# Reading a nanobody interface on a DUF4160 protein

The surface this nanobody covers is made mostly of loops, with a little strand alongside. It belongs to a bacterial DUF4160 domain-containing protein and offers a mix of histidines, hydrophobic side chains and acidic groups.

Target sequence: MPIISMFYGILIRMFFYDTDKHNVPHIHAEFQGDVGVYSIPDGELLAGKLPPKKQKMVVAWIAIHEDELLADWNLAANGKKPFTIRGLDQ

Starting nanobody: QVQLQESGGGLVQPGGSLRLSCAASGFALSNYFMSWVRQAPGEGREWVSSINAKGNRKYYADSVKGRFTIARDNVKNTLYLLMDSLKSDDTAVYYCARGFPEFDSDSWGQGTQVTVSS

Predicted starting complex, target first:
């Protein structure tokens, strides 16, 4: 599962194998063993959790990069590797 | 205690319609992403449909898009799946679940059987 961004100790991953069977665009955000699954472009928590301050960062990052994330989702849904996206600290 | 109870399944002919219900207790549906999942005999579970907490986004698997409608009633705290133009491939046990499909939910019911046969 490729890392598409990282910032402030958070890793952002997007599956790109067979994701066309799940029509819910999403990313995984990982922080110190905690994993949250967030929808794109709305940034809604779908599963898991992160500490509240880290969640706010993830939701803000999603809002900043909505178009890039949806483009990456289209690549992933077709089995292609998504591009990396700048983190909040870049 | 979080509980989900599905109902409304049955035997129906191809082209028929059913409405499934999922009564929730112990939490408000409007606070959670909710899903329908189905499992045919001898197969893995298949995601069918979801609705986000706000209710402004509804999602469907390609196999059911245009035929199934997810809905909810926040007053009754009940999730629905309206199934039209049913096909034999829709035969399965249908479960509702709290959260994103593939078992991030610790709560789903016994399921309700839908059988589509001529």
């Amino acid at each position: 599962m490729p890392i598409i961004s990282m910032f402030y100790g958070i890793l952002i991953r997007m599956f790109f194998y067979d994701t066309d069977k799940h029509n819910v665009p999403h990313i995984h955000a990982e922080f110190q063993g905690d994993v949250g699954v967030y929808s794109i472009p709305d940034g809604e928590l779908l599963a898991g959790k992160l500490p509240p301050k880290k969640q706010k960062m993830v939701v803000a990052w999603i809002a900043i990069h909505e178009d890039e994330l949806l483009a990456d989702w289209n690549l992933a849904a077709n089995g292609k590797k998504p591009f990396t996206i700048r983190g909040l600290d870049q | 205690q979080v509980q989900l109870q599905e109902s409304g399944g049955g035997l129906v002919q191809p082209g028929g319609s059913l409405r499934l219900s999922c009564a929730a207790s112990g939490f408000a549906l409007s606070n959670y992403f909710m899903s329908w999942v189905r499992q045919a005999p001898g197969e893995g579970r298949e995601w069918v449909s979801s609705i986000n907490a706000k209710g402004n986004r509804k999602y469907y698997a390609d196999s059911v898009k245009g035929r199934f409608t997810i809905a909810r009633d926040n007053v009754k705290n009940t999730l629905y799946l309206l199934m039209d133009s049913l096909k034999s491939d829709d035969t399965a046990v249908y479960y509702c679940a709290r959260g994103f499909p593939e078992f991030d939910s610790d709560s789903w019911g016994q399921g309700t059987q839908v059988t589509v046969s001529s």

Residues are numbered sequentially along each chain, not by an antibody scheme. Every structure and every effect on binding here comes from computation, not experiment.

At the start, the binder's CDR2 loop faces the target's Asp42 and Glu44, CDR1 and CDR3 meet the target's Val24 and Leu46, and the framework lies against the target loop around Asn23. Each round mutates the parent, meaning the best binder design so far, and compares the variant with it.

## Round 1: R57K+E102H

Is R57K+E102H likely to gain or lose affinity for the target? It is predicted to lose affinity, so the parent stays.

In the parent, Arg57 of CDR2 forms a salt bridge with the target's Asp42, while Glu102 of CDR3 only grazes the target's His22. The variant cannot be placed reliably on the target. Lysine keeps the positive charge but lacks arginine's broad, flat guanidinium group, which may matter, although either mutation could be responsible.

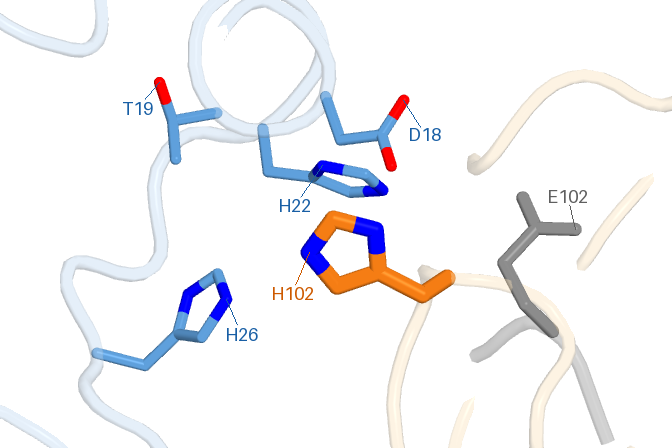
E102H near target Asp18, Thr19, His22 and His26, with the old side chain in gray, the new one in orange and target residues in blue. The close-ups each come from a single predicted structure, whose polar contacts are dashed; the discussion ignores those that don't recur across predictions.

## Round 2: G99A+F100P

In which direction does G99A+F100P move binding? Sharply downward, by prediction, and the parent is kept.

The binder's Phe100 rests against the target's Val24, His26 and Leu46, and its backbone hydrogen-bonds to that of Leu46. Its neighbour Gly99 just brushes the same leucine. No dependable model of the variant complex emerges. Proline restricts the backbone and has no amide hydrogen, so it could disrupt this pairing, but alanine's added methyl group may also contribute.

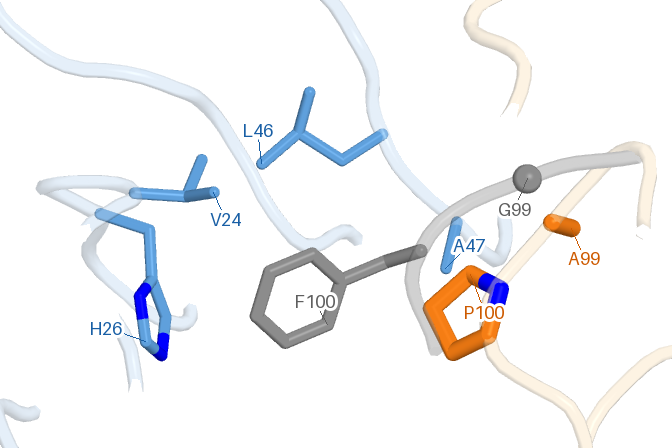
G99A+F100P laid onto the parent's pose, with target Val24, His26, Leu46 and Ala47.

## Round 3: A53R+D104G

Does A53R+D104G retain less affinity than the parent? No, it is predicted to hold more, and it becomes the new parent.

The binder's Ala53 engages the target's Glu44 through a backbone hydrogen bond. Arg53 keeps that bond, lies along the glutamate and forms a salt bridge with it. Binder position 104 makes only glancing contact with the target's Ala47, before and after.

Elsewhere, the binder's Asn52 gains a hydrogen bond to target Asp42, while its Arg57 and Phe103 settle against target Pro41 and His26, respectively. The new charge pair is a plausible source of the gain, though this round cannot separate the two mutations.

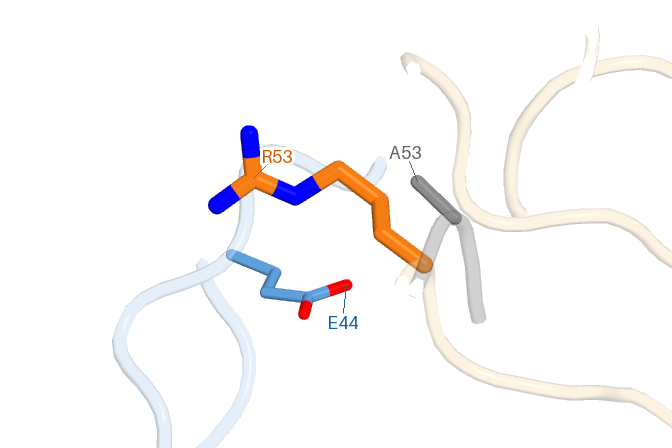
A53R beside target Glu44.

## Round 4: R53W+Y59H

Is R53W+Y59H predicted to be the better binder? No, it is predicted to be worse, and neither mutation is kept.

The binder's Trp53 preserves the backbone hydrogen bond and packing with target Glu44, but a neutral indole cannot form the salt bridge. At binder position 59, histidine leans on target Val24 as tyrosine does. The lost charge pair is the most visible difference, though a cost from the smaller, more polar histidine remains possible.

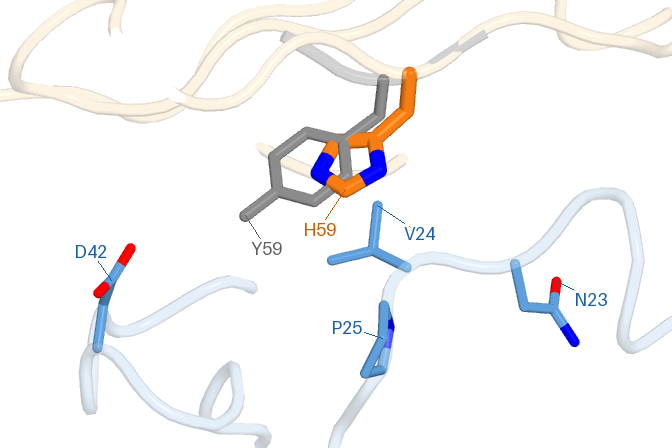
Y59H with target Asn23, Val24, Pro25 and Asp42.

## Round 5: N52W

Should N52W be expected to gain or lose affinity? A large loss is predicted, so the parent stands.

The binder's Asn52 offers a compact amide that hydrogen-bonds to target Asp42. With tryptophan there, the binding arrangement becomes uncertain. The bulky ring probably cannot reproduce that bond and may crowd the target's acidic loop.

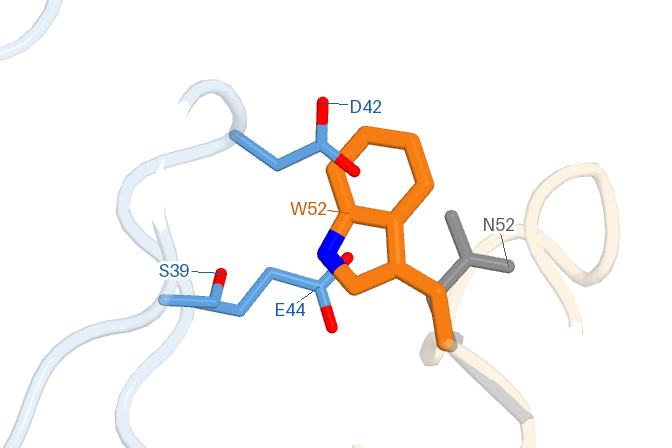
N52W laid onto the parent's pose, near target Ser39, Asp42 and Glu44.

## Round 6: G104M

Which way does binding move with G104M? Downward: predicted binding deteriorates, and glycine stays.

The binder's Gly104 hardly reaches target Ala47, whereas methionine packs against it. Meanwhile, the binder's neighbouring Phe103 loses its contact with target His26. The trade suggests that a new contact can cost more than it brings if it disturbs the rest of CDR3.

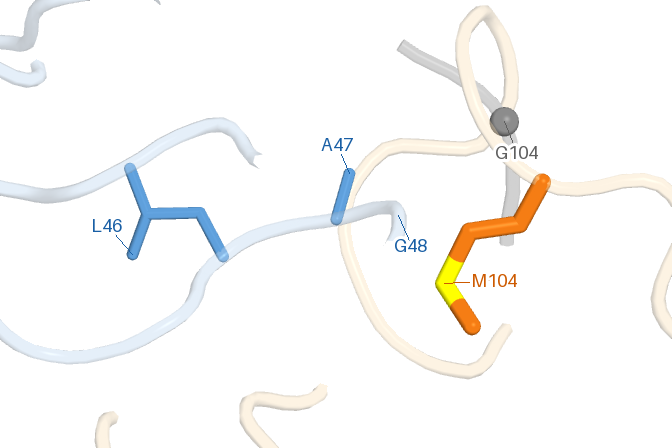
G104M beside target Leu46, Ala47 and Gly48.

## Round 7: R57V

Does R57V keep less affinity than the parent? Yes, far less by prediction, and it is dropped.

The binder's Arg57 lies against target Pro41 and Asp42 and pairs its charge with the aspartate. The variant yields no trustworthy placement. Valine is short, branched and neutral, so it presumably supplies neither the reach nor the charge that this loop favors.

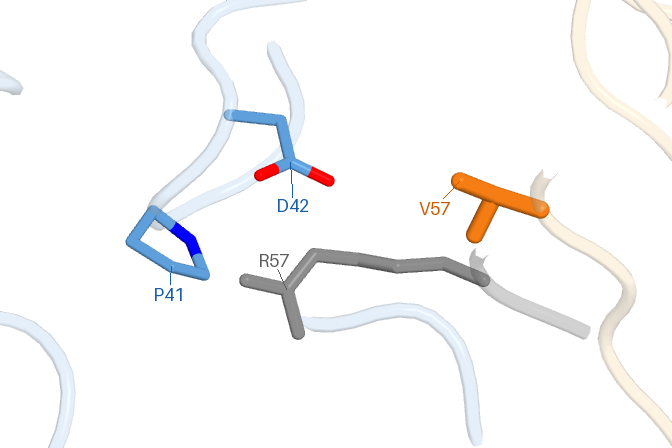
R57V with target Pro41 and Asp42.

## Round 8: F103Y

Is F103Y expected to bind better than the parent? Yes, it is predicted to be better, and it is carried forward.

The binder's Phe103 sits against target His26, His28 and Val37. Tyrosine preserves that packing and adds a hydrogen bond to His26. The two side chains differ only by a hydroxyl, so the likely benefit is a polar partner for the histidine at no cost to the ring's contacts.

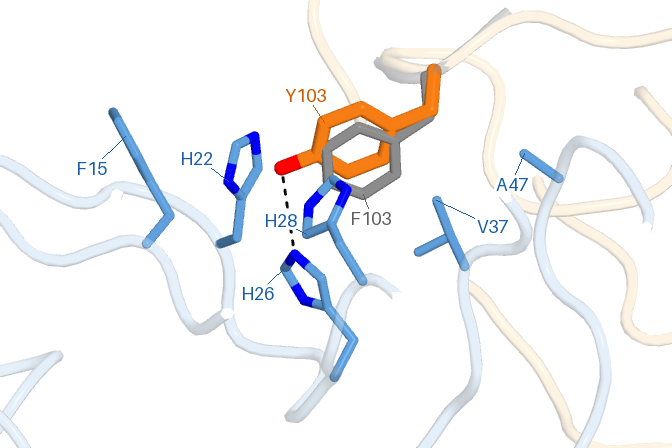
F103Y among target Phe15, His22, His26, His28, Val37 and Ala47.

## Round 9: N52S+Y103F

Is affinity likely to rise or fall with N52S+Y103F? It is predicted to fall, leaving the parent unchanged.

The binder's shorter Ser52 gives up the hydrogen bond to target Asp42 and merely skims target Glu44. Its Phe103 packs against target His28, Val37 and Ala47 but has no bond to His26. New packing between binder Phe33 and target Glu44 apparently does not compensate. Both mutations remove polar interactions, and their shares of the loss are unresolved.

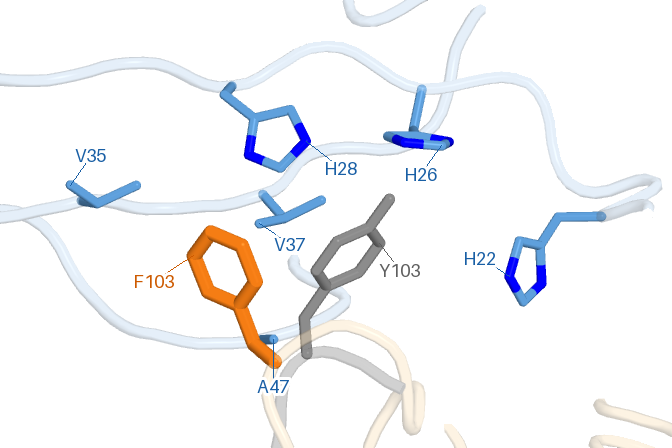
Y103F with target His22, His26, His28, Val35, Val37 and Ala47.

## Round 10: F100I

In which direction does F100I shift binding? Upward: predicted binding improves, and this variant becomes the parent.

The binder's Phe100 contacts target His22, Val24 and Leu46. Isoleucine keeps the packing against His22 and Val24 and the backbone hydrogen bond with Leu46, but no longer packs against that leucine. The contacts alone do not explain the gain. A compact, beta-branched side chain may fit more easily or support the backbone shape needed for the bond.

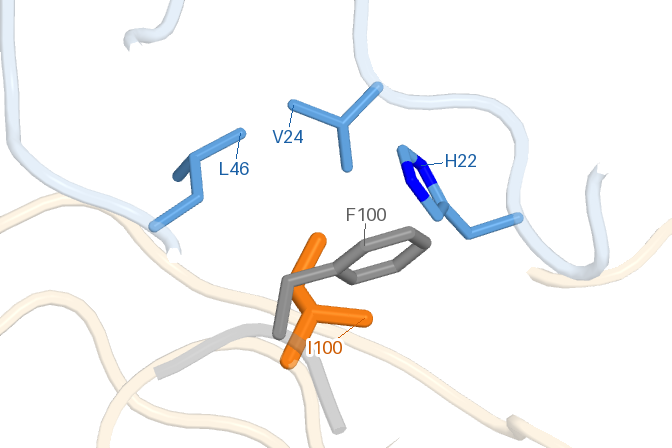
F100I beside target His22, Val24 and Leu46.

## Round 11: F33W

Does F33W leave the binder with less affinity? Yes, much less is predicted, so phenylalanine stays.

The binder's Phe33, in CDR1, spans target Val24 and Leu46. The tryptophan variant has no convincing bound model. Both residues are aromatic and largely hydrophobic, which points to size or shape: the larger ring system may not fit the space.

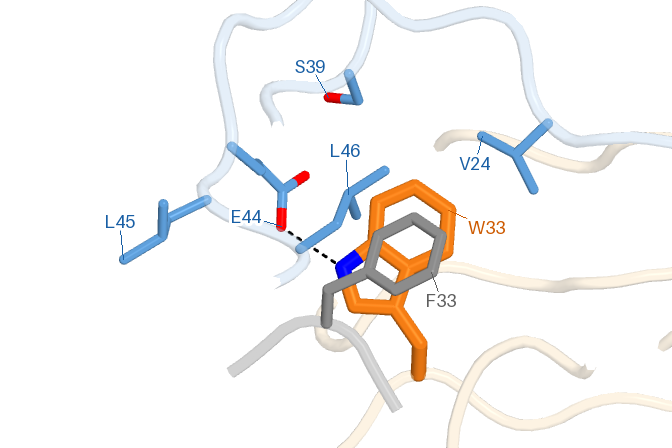
F33W with target Val24, Ser39, Glu44, Leu45 and Leu46.

## Round 12: G99V+Y103T

Is G99V+Y103T predicted to outperform the parent? No, it is predicted to bind far worse and is set aside.

In this parent, Tyr103 rests on target His22, Val37 and Ala47 and hydrogen-bonds to target His26, while the binder's Gly99 lightly touches target Leu46. The variant's contacts cannot be assigned with confidence. Threonine probably lacks the ring's reach, and valine may strain or crowd the loop. Either could account for the loss.

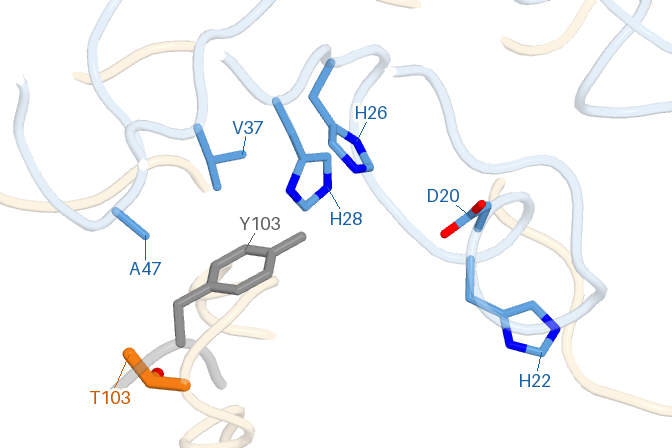
Y103T among target Asp20, His22, His26, His28, Val37 and Ala47.

## Round 13: F33I+R53L

Is F33I+R53L likely to win affinity or give it up? It is predicted to give up a great deal, and the parent remains.

The binder's Ile33 still meets target Leu46 but loses Val24. Its Leu53 scarcely reaches target Glu44, with the salt bridge and backbone hydrogen bond both gone. The backbone bond between binder Ile100 and target Leu46 also disappears, so the modelled disruption extends to CDR3, where nothing is mutated.

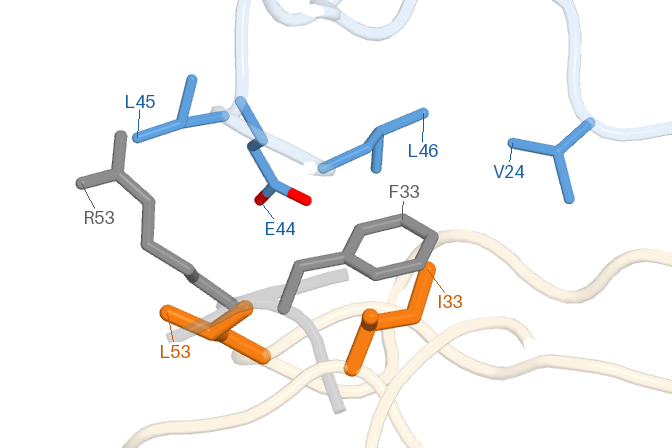
F33I+R53L with target Val24, Glu44, Leu45 and Leu46.

## Round 14: R53Y+Y59I

Which way does R53Y+Y59I send binding? Steeply downward in the prediction, so neither mutation is adopted.

The binder shifts on the target. Its Tyr53 hydrogen-bonds to the backbone of target Leu45 instead of engaging Glu44, and its Ile59 meets target His22 instead of Val24 and Pro25.

A salt bridge appears between binder Glu102 and target Lys21. However, the binder's Phe33, Trp47 and Asn52 lose their respective contacts with target Val24, Asn23 and Asp42. The new interactions seem a poor exchange for the original arrangement.

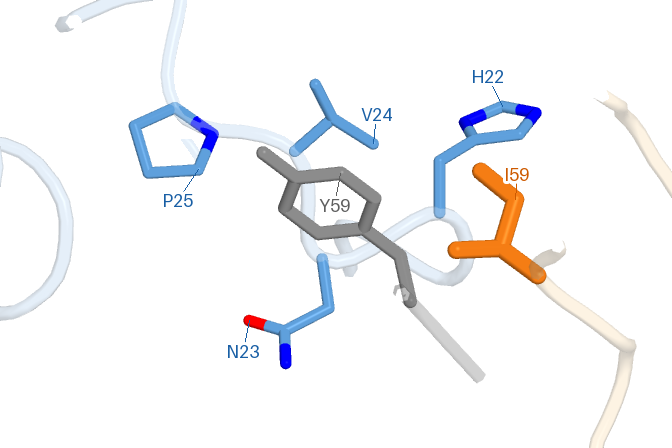
Y59I beside target His22, Asn23, Val24 and Pro25.

## Round 15: F33Y

Does F33Y retain less affinity than the parent? Yes, its computed affinity is far lower, and it is not kept.

The binder's Tyr33 hydrogen-bonds to target Ser39 and Glu44 and packs against Glu44 and Leu46, leaving Val24. The binder's Arg53 loses its backbone bond and packing with that glutamate, and its Asn52 loses the bond to target Asp42. The same added hydroxyl that helps at binder position 103 appears here to compete with CDR2 for the acidic loop.

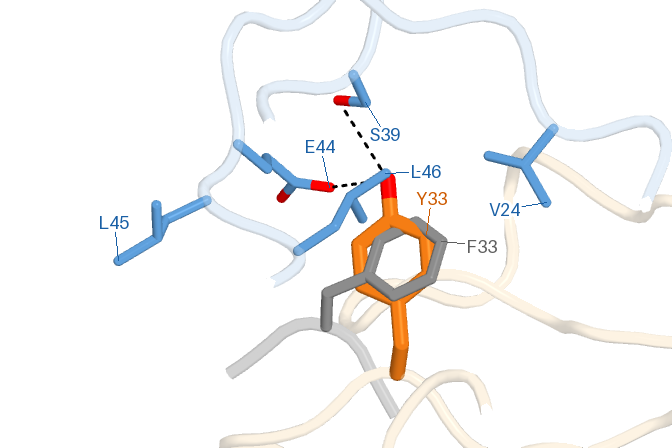
F33Y with target Val24, Ser39, Glu44, Leu45 and Leu46.

## Round 16: R53H

Is R53H the better binder by prediction? No, it is predicted to be far worse, and arginine stays.

The binder's His53 retains the backbone hydrogen bond and packing with target Glu44, but an ordinary hydrogen bond replaces the salt bridge. Histidine is shorter and mostly uncharged at neutral pH, so this single mutation suggests that arginine's charge and reach matter. The contacts do not explain why the loss exceeds that of R53W+Y59H.

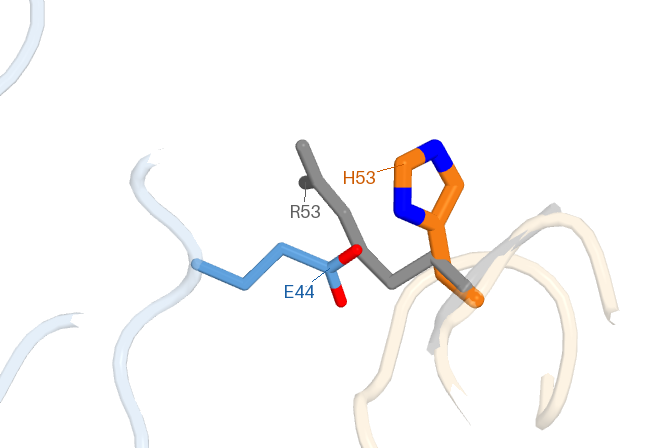
R53H beside target Glu44.

## Round 17: R53D

Is a gain or a loss of affinity likely for R53D? A large loss is predicted, and the parent holds.

The binder's Arg53 pairs with target Glu44, whereas aspartate would bring a negative charge to an already acidic loop. No reliable bound arrangement is found. Repulsion on top of the missing salt bridge is a reasonable inference.

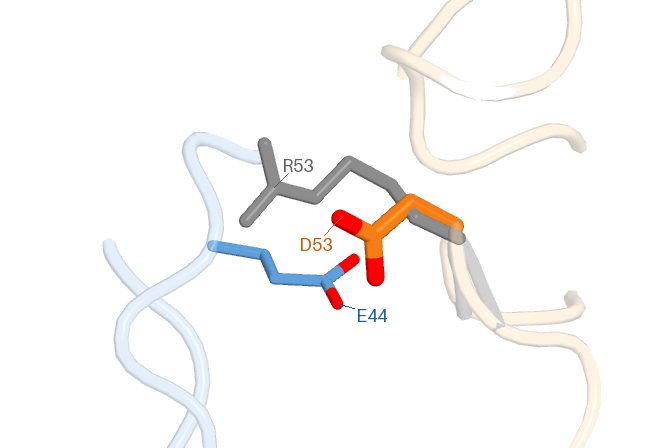
R53D laid onto the parent's pose, next to target Glu44.

## Round 18: G99D

What direction does binding take with G99D? Predicted binding falls steeply, so glycine is retained.

The binder's Gly99 makes only faint contact with target Leu46, yet the aspartate variant cannot be confidently positioned. That faint contact does not explain so large an effect. Together with the paired alanine and valine variants, the result suggests that the site lacks room for a side chain or needs glycine's backbone freedom.

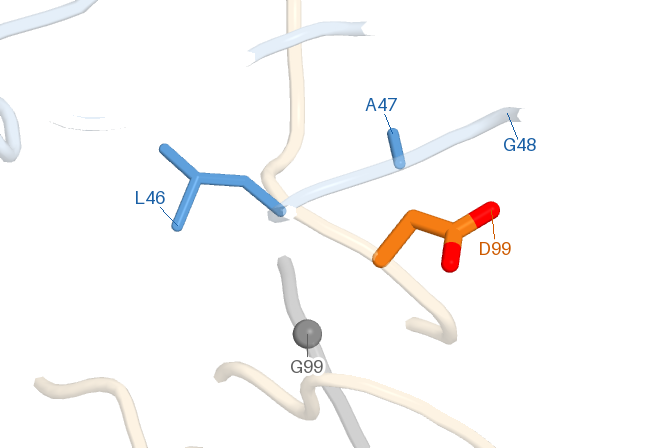
G99D near target Leu46, Ala47 and Gly48.

## Round 19: I100H

Does I100H hold less affinity than the parent? Yes, it is predicted to hold far less, and isoleucine stays.

The binder's His100 keeps the backbone bond with target Leu46 and the packing against Val24, but leaves His22. Although binder Glu102 gains a hydrogen bond to target Asn23, the framework's Tyr60 and Asp62 lose theirs, and its Trp47 parts from target His22. A polar ring in this hydrophobic position may unsettle the hold on that whole target loop.

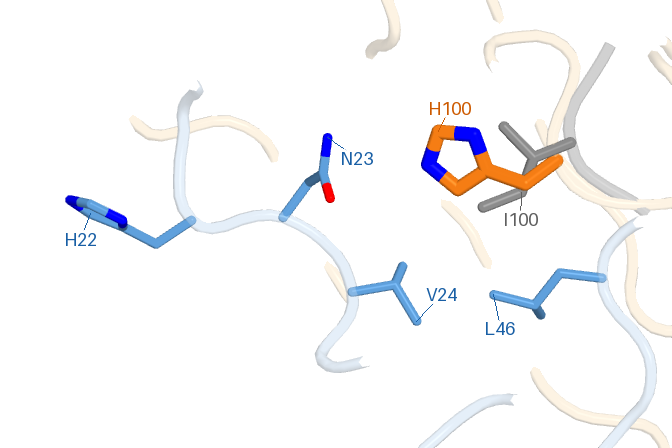
I100H with target His22, Asn23, Val24 and Leu46.

## The best-ranked design

The variant from round 10 ranks highest, carrying A53R+F100I+F103Y+D104G relative to the start. It is predicted to bind far better than the starting nanobody, and its interface is modelled with moderate confidence.

Final nanobody: QVQLQESGGGLVQPGGSLRLSCAASGFALSNYFMSWVRQAPGEGREWVSSINRKGNRKYYADSVKGRFTIARDNVKNTLYLLMDSLKSDDTAVYYCARGIPEYGSDSWGQGTQVTVSS

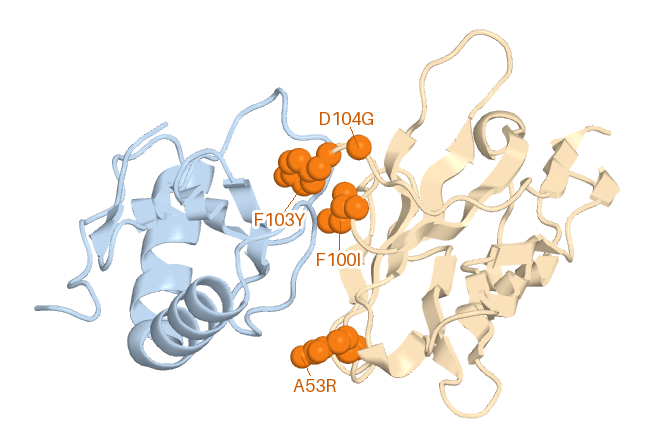
The whole final complex, with the target in pale blue, the binder in pale orange and the side chains that differ from the start as orange spheres.

## What this target wants from a binder

At the target's acidic loop, the predictions favor long, positive side chains: binder Arg53 for target Glu44 and binder Arg57 for target Asp42. The binder's Asn52 supports them with a small hydrogen-bonding amide.

Around the target's Val24 and Leu46, they favor hydrophobic residues of a particular size. Phenylalanine suits binder position 33, and isoleucine suits position 100, whose backbone pairs with that of the target's Leu46. At binder position 103, tyrosine combines ring packing with a hydrogen bond to target His26. Glycine is preferred at binder positions 99 and 104, although neither makes much contact.

The binder's Trp47, Tyr59, Tyr60, Asp62 and Glu102 complete the modelled interface along the target's His22 to Pro25 stretch. None is mutated alone, so their side-chain preferences remain open.

Within the binder, the predictions argue against removing or reversing the CDR2 positive charges, adding bulk at 33, 52, 99 or 104, and introducing polar groups at 33 or 100. They favor a new contact when it leaves the neighbouring interactions intact.